Target, an iron chaperone from Bacillota: MMETLEEYVAIIPDAQQRTKFLMLCQWVSETFPELQLRFGWRQPMFTHHGTFILGLKQTKKYITVSPEVAAMKQFTARLDAIGYAHTDNTFRIGWQEIVDYELLQAIIQFNMEDKANCTTFWRAKPSKT

Starting binder, a 125-residue nanobody: QVQLVETGGGLVQAGGSLRLSCAASGRTDDIDAYAWFRQAPGTEREFVALIDDNGGTEYADSVKGRFVISRDNDKNMAYLQMNSLKSEDTAIYYCGATEDFSAENYDEESFYEYWGQGTQVTVSS

Here is the predicted structure of the unmutated complex.
């Protein structure tokens, strides 16, 4: 069972990639000390009073950043401007790409503010009819 | 373009075991996760299990401890080992795949971009 960041980064075979991923997680913790790190779906997830704020996942090609669909919609133009590949659900930072910490800070701050009164792990899914 | 083909379905006695296979072809190098869904008559398609490219797994509560998902990246295959089968497991089993795994929508059919045609599993009492 994966319970620590050290256990998680150990699955990354490349030493420089392990360091990059670990430093990114440490930056989140240091910049947002109110966030709690937990592990869900065998990956690190940062939460605030029980609600999801940001997920980080290593892959062979990139780091996948999961900020929820609502944040993806809010930040699409900035993701396009920096050139991070993305879908409706997540964006990707290549192992050789520079991490845009200003963008990450904005995304995390948006989620913390937008979810300030959220009592569930995920945002409620919209129902439109 | 990714195509998925399920095999391994059939008739099995309650308490028995069955192994489903999902063969992926085409642009398979970007598949982030495989999933199995199932659909019994008169129900909606429901999530069964997933496996991501890191070996991370998730299971529906109804199958935990009985089903095991795995993958073989060299062969572009995903597998579902189904043990201790019950009549409630009778369904068409579908293999799904996505290039963009997200835990937010892990059990939603619309999250998966590619689907096979399905394979019937029938569990007799």
């Amino acid at each position: 069972m994966m319970e620590t960041l050290e256990e998680y980064v150990a699955i990354i075979p490349d030493a420089q990639q392990r360091t990059k991923f670990l430093m990114l997680c440490q930056w989140v913790s240091e910049t947002f000390p109110e966030l709690q790190l937990r592990f869900g779906w065998r990956q690190p997830m940062f939460t605030h009073h029980g609600t999801f704020i940001l997920g980080l996942k290593q892959t062979k090609k990139y780091i996948t950043v999961s900020p929820e669909v609502a944040a993806m919609k809010q930040f699409t133009a900035r993701l396009d401007a920096i050139g991070y590949a993305h879908t409706d659900n997540t964006f990707r930072i290549g192992w050789q790409e520079i991490v845009d910490y200003e963008l990450l800070q904005a995304i995390i701050q948006f989620n913390m503010e937008d979810k300030a009164n959220c009592t569930t792990f995920w945002r409620a899914k919209p129902s439109k009819t | 373009q990714v195509q998925l083909v399920e095999t391994g379905g059939g008739l099995v006695q309650a308490g028995g075991s069955l192994r489903l296979s999902c063969a992926a072809s085409g642009r398979t190098d970007d598949i982030d996760a495989y999933a199995w869904f199932r659909q019994a008559p008169g129900t909606e398609r429901e999530f069964v299990a997933l496996i991501d490219d890191n070996g991370g797994t998730e299971y529906a509560d109804s199958v935990k401890g009985r089903f095991v998902i795995s993958r073989d990246n060299d062969k572009n295959m995903a597998y579902l080992q189904m043990n201790s089968l019950k009549s409630e497991d009778t369904a068409i089993y579908y293999c799904g795949a996505t290039e963009d795994f997200s835990a937010e929508n892990y059990d939603e059919e619309s999250f998966y971009e590619y689907w096979g045609q399905g394979t019937q599993v029938t569990v007799s009492s």

The site spanned strands and loops of the target, combining aromatic W41 and W122, basic K57, K60, K61 and R92, and polar T87, N89 and T90. All structures and binding outcomes described here were computed, not measured. Numbering ran sequentially along each chain, without an antibody scheme. Each step modified the working design, the best variant up to that point.

## Step 1: D100T

In CDR3, D100 formed a salt bridge with target R92 and hydrogen bonds with T87, N89 and T90. With D100T in place, the target was predicted to be engaged about as well as before, and the replacement was not kept. Threonine packed against target T87 and T90 and hydrogen-bonded to R92, apparently an even exchange.

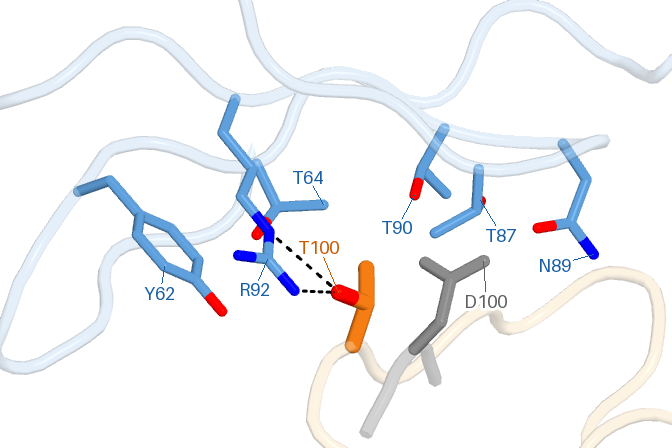
D100T, with the old side chain gray and the new orange, beside target T87, N89, T90 and R92 in blue. These views use one predicted model apiece and draw its polar contacts as dashes; the description keeps to bonds found in a majority of the models.

## Step 2: G56D/S102Q/A103M/Y106W

Binder G56 grazed target R42, and binder S102 grazed target N89 and T90. Binder A103 and Y106 rested on target W41, the alanine also on W122. Introducing these replacements lowered predicted binding. No reliable pose emerged to show which was responsible.

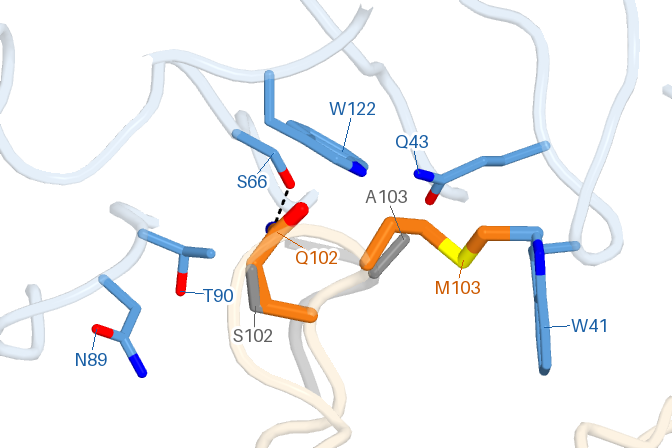
A103M and S102Q beside target W41, N89, T90 and W122.

## Step 3: D53R

In CDR2, D53 formed a salt bridge with target K57. D53R weakened modelled binding. The pose was uncertain, but a positive charge beside the lysine plausibly turned attraction into repulsion.

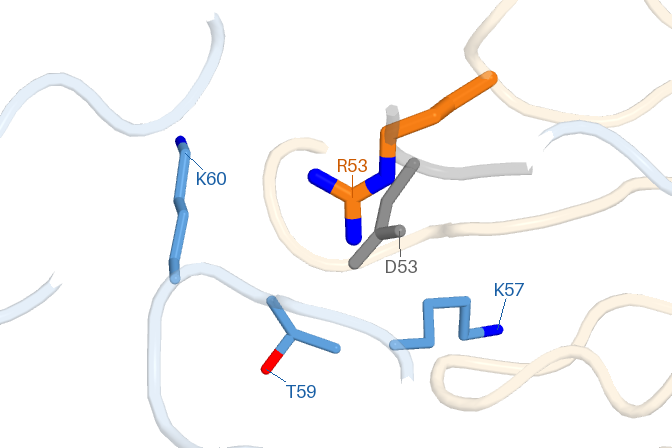
D53R beside target K57, T59 and K60.

## Step 4: E109P

E109, in CDR3, made no consistent target contact. With E109P in place, predicted binding roughly matched that of the working design, which was retained. Proline also lacked a lasting contact, probably explaining the indifference.

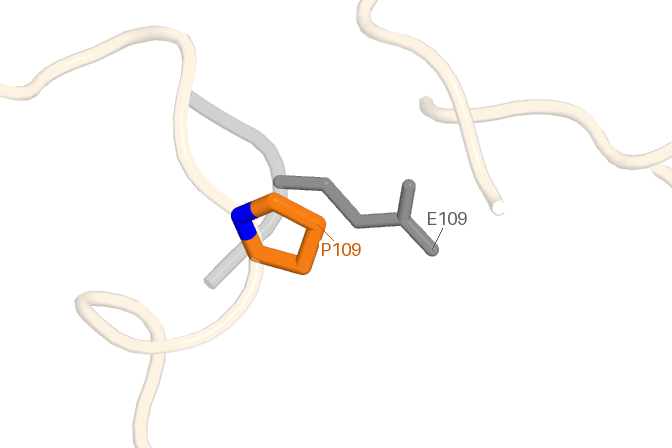
E109P, with no target residue near enough to draw.

## Step 5: F101G

Binder F101 lay against target W41. When F101G was introduced, computed binding stayed about the same, and it was not adopted. Glycine only skimmed target Q43, K57, T64 and S66, and binder E108 lost its salt bridge to target K125. The contacts did not explain this tolerance.

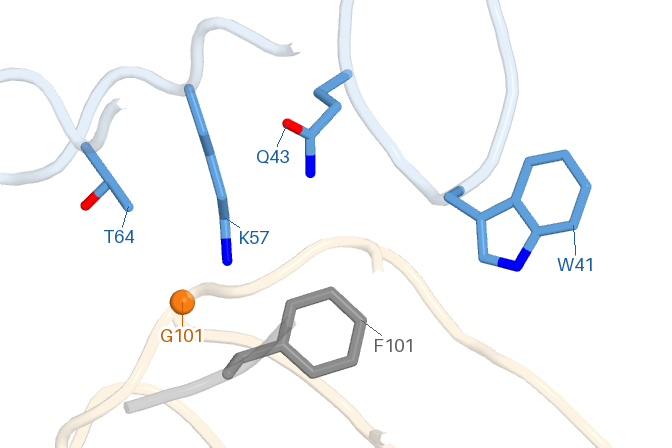
F101G beside target W41, Q43, K57 and T64.

## Step 6: D52E/E104D/N105V

Binder E104 touched target V69, W122 and the like-charged E68, while binder D52 and N105 made only glancing contacts. These replacements greatly weakened predicted binding and left no dependable pose. Since charges were conserved, side-chain length or the lost amide may have mattered.

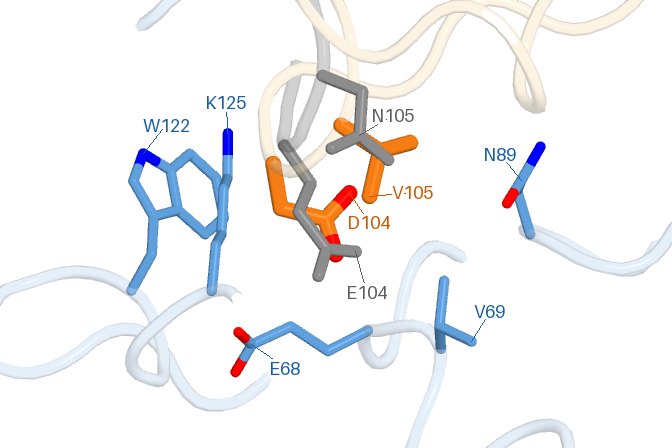
E104D and N105V beside target E68, V69, N89 and W122.

## Step 7: D53S/G55F/G56S/A103M

Binder D53 paired with target K57, both glycines brushed target R42, and binder A103 met target W41 and W122. With these replacements in place, the target was predicted to be engaged far better, and the variant became the working design.

M103 kept the alanine's partners and reached target Q43 and F52, while S56 packed against target W41 and R42. S53 gave up the salt bridge, F55 remained peripheral, and binder N54 gained a hydrogen bond to target Y8. Methionine probably filled the aromatic patch more completely, but it had also appeared in the weaker variant of step 2, and no replacement could be credited alone.

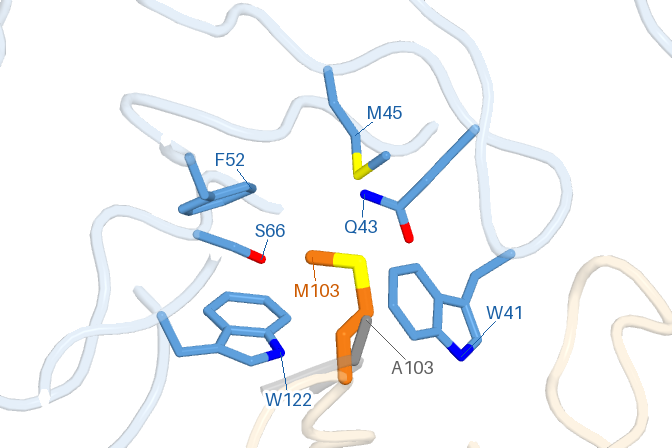
A103M among target W41, Q43, F52 and W122.

## Step 8: M103D/E108M/F111Y

In CDR3, M103 occupied that patch, E108 paired with target K125 and K128, and F111 touched target N89. Introducing these replacements sharply reduced predicted binding. No pose was trustworthy, although placing a charged aspartate among aromatic rings was a likely cost.

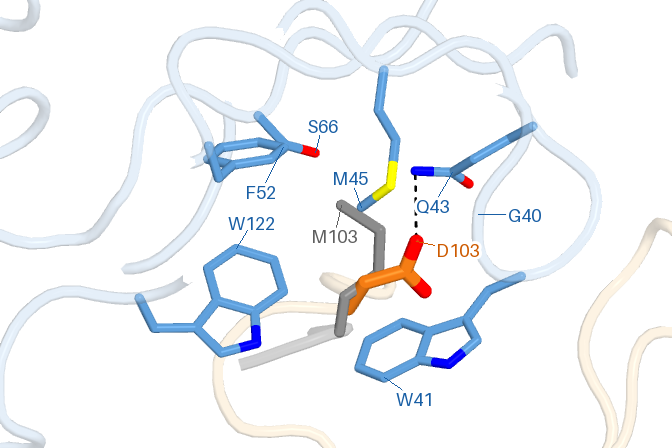
M103D among target W41, M45, F52 and W122.

## Step 9: D100T

Binder D100 still hydrogen-bonded to target T87, N89 and T90, but no longer paired with R92. D100T strengthened predicted binding and was carried forward. Threonine packed against target T87 and hydrogen-bonded to R92, while binder D29 gained a salt bridge to target K60. Unlike in step 1, no salt bridge was sacrificed, which may explain the different result.

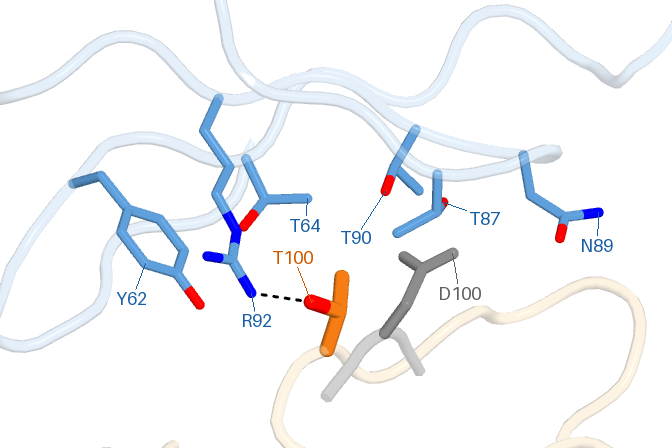
D100T beside target Y62, T87, T90 and R92.

## Step 10: E99L/F111L/E113D

The backbone of binder E99 hydrogen-bonded to target Y62 and R92, whereas binder F111 and E113 had no persistent contacts. With these replacements in place, modelled binding improved, and all were kept. L99 preserved the backbone bonds, and L111 and D113 found no stable partners, so the contacts left the gain unexplained.

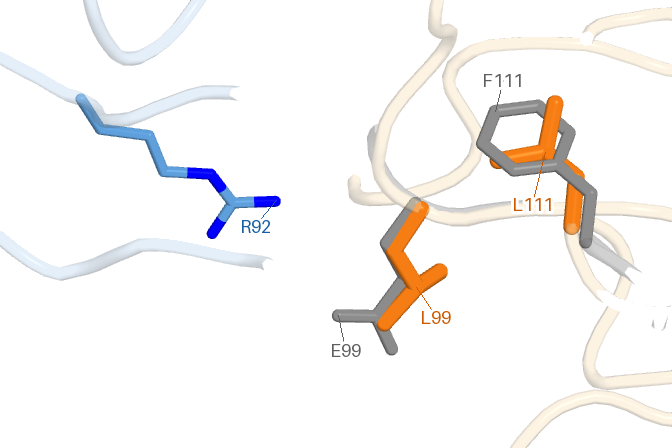
E99L and F111L with target R92.

## Step 11: D30W/N54L/S56F/S102L

Binder D30 paired with target K61, and binder S102 touched target N89. In CDR2, N54 hydrogen-bonded to target Y8, R42 and Q58, and S56 to the backbone of target W41. When the replacements were introduced, predicted binding fell steeply. The pose was unresolved, but hydrophobic side chains presumably could not sustain this polar network.

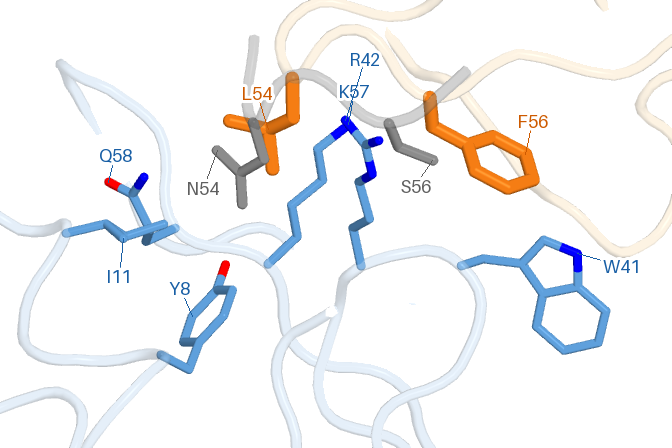
N54L and S56F beside target Y8, W41, R42 and Q58.

## Step 12: E104L

Binder E104 packed against target E68 and W122 and hydrogen-bonded to N89 and the V69 backbone. E104L weakened computed binding. Of these partners, leucine retained only W122, suggesting that glutamate's polar contacts outweighed any repulsion from E68.

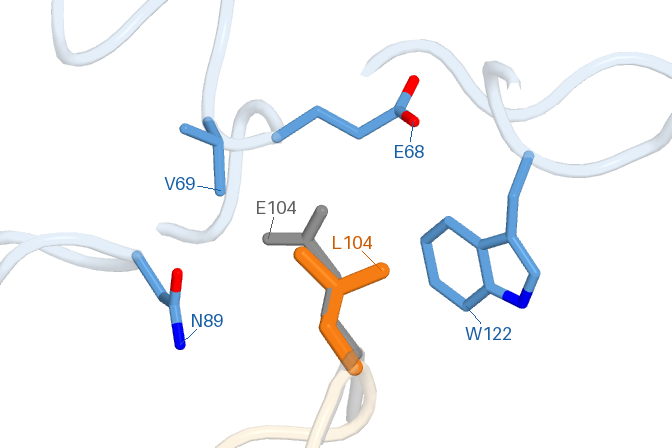
E104L beside target E68, V69, N89 and W122.

## Step 13: D52N/S56G/E58R

Binder D52 formed a salt bridge with target K57, while binder S56 and E58 hydrogen-bonded to target W41. With these replacements in place, the target was predicted to be engaged far worse. No convincing pose remained; removing two acids and adding arginine probably suited this basic surface poorly.

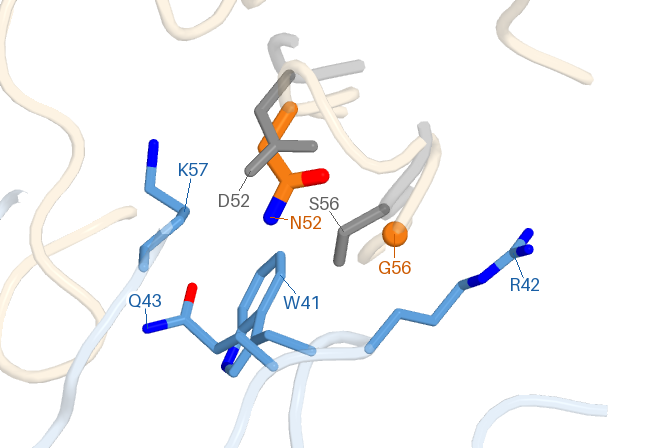
S56G and D52N beside target W41, R42 and K57.

## Step 14: D52A/F55W/S102K

Binder D52, F55 and S102 respectively paired with target K57, grazed R42 and touched N89. Introducing these replacements greatly lowered predicted binding. The geometry was uncertain, but the lost salt bridge and added positive charge were plausible causes.

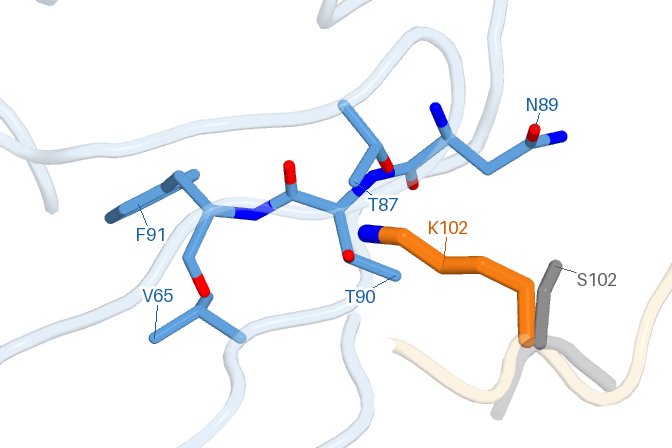
S102K, laid onto the earlier design's pose, beside target T87, N89 and T90.

## Step 15: D30N/F55P/L99P/T100E

Binder D30 paired with target K61, and binder F55 brushed target R42. Binder L99 and T100 hydrogen-bonded to target R92, the leucine backbone also to Y62. These replacements severely weakened modelled binding.

E100 gained a salt bridge to target R92 and P55 a backbone bond to target R42, but the bridges to target K60 and K61 and the bond to Y8 vanished. P99, lacking an amide hydrogen, lost both backbone bonds. These losses probably outweighed the gains.

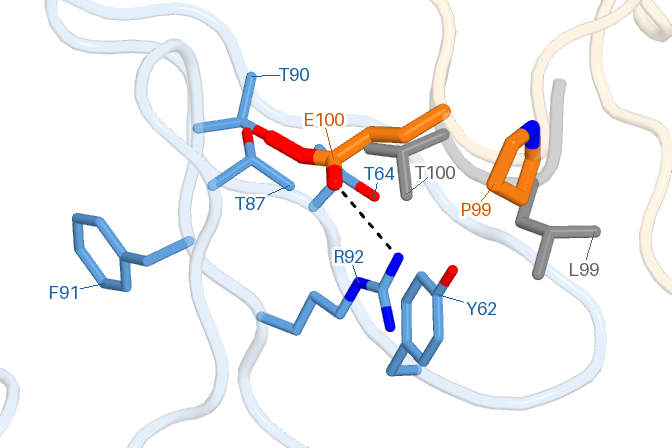
T100E and L99P beside target Y62, T87 and R92.

## Step 16: F101W/S102L/E104V

Binder F101 and S102 rested on target W41 and N89, respectively, and binder E104 hydrogen-bonded to target V69 and N89. With these replacements in place, predicted binding was far poorer, without a credible pose. Losing glutamate likely contributed, as in step 12, perhaps alongside crowding by the enlarged neighbours.

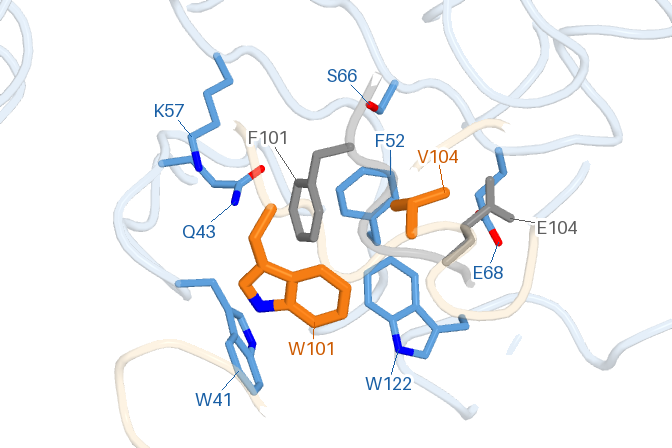
E104V and F101W beside target W41, E68 and W122.

## The resulting design

The best design came from step 10, carried D53S/G55F/G56S/E99L/D100T/A103M/F111L/E113D, and was predicted to bind far better than the starting nanobody.

Its sequence was: QVQLVETGGGLVQAGGSLRLSCAASGRTDDIDAYAWFRQAPGTEREFVALIDSNFSTEYADSVKGRFVISRDNDKNMAYLQMNSLKSEDTAIYYCGATLTFSMENYDEESLYDYWGQGTQVTVSS

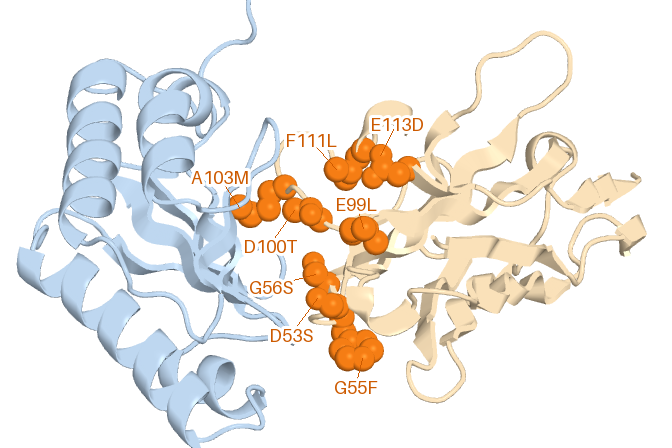
The final complex, with the target pale blue, the binder pale orange and side chains differing from the start as orange spheres.

The predictions favored acids at binder positions 29, 30, 32 and 52, facing target K60, K61 and K57, and polar N54, S56 and E58 in CDR2, hydrogen-bonding around target Y8, W41 and R42. In CDR3, they favored a backbone free to hydrogen-bond at 99, threonine at 100, a flexible hydrophobic side chain at 103 against target W41, F52 and W122, and glutamate at 104. Of these preferences, only those at 100 and 104 were isolated by single replacements, and threonine helped only after other changes.

The predictions disfavored arginine at binder position 53 and leucine at 104. Combined replacements further argued against charge at 103, proline at 99, bulky hydrophobic side chains at 54 and 56, and removal of the acids facing the target's lysines.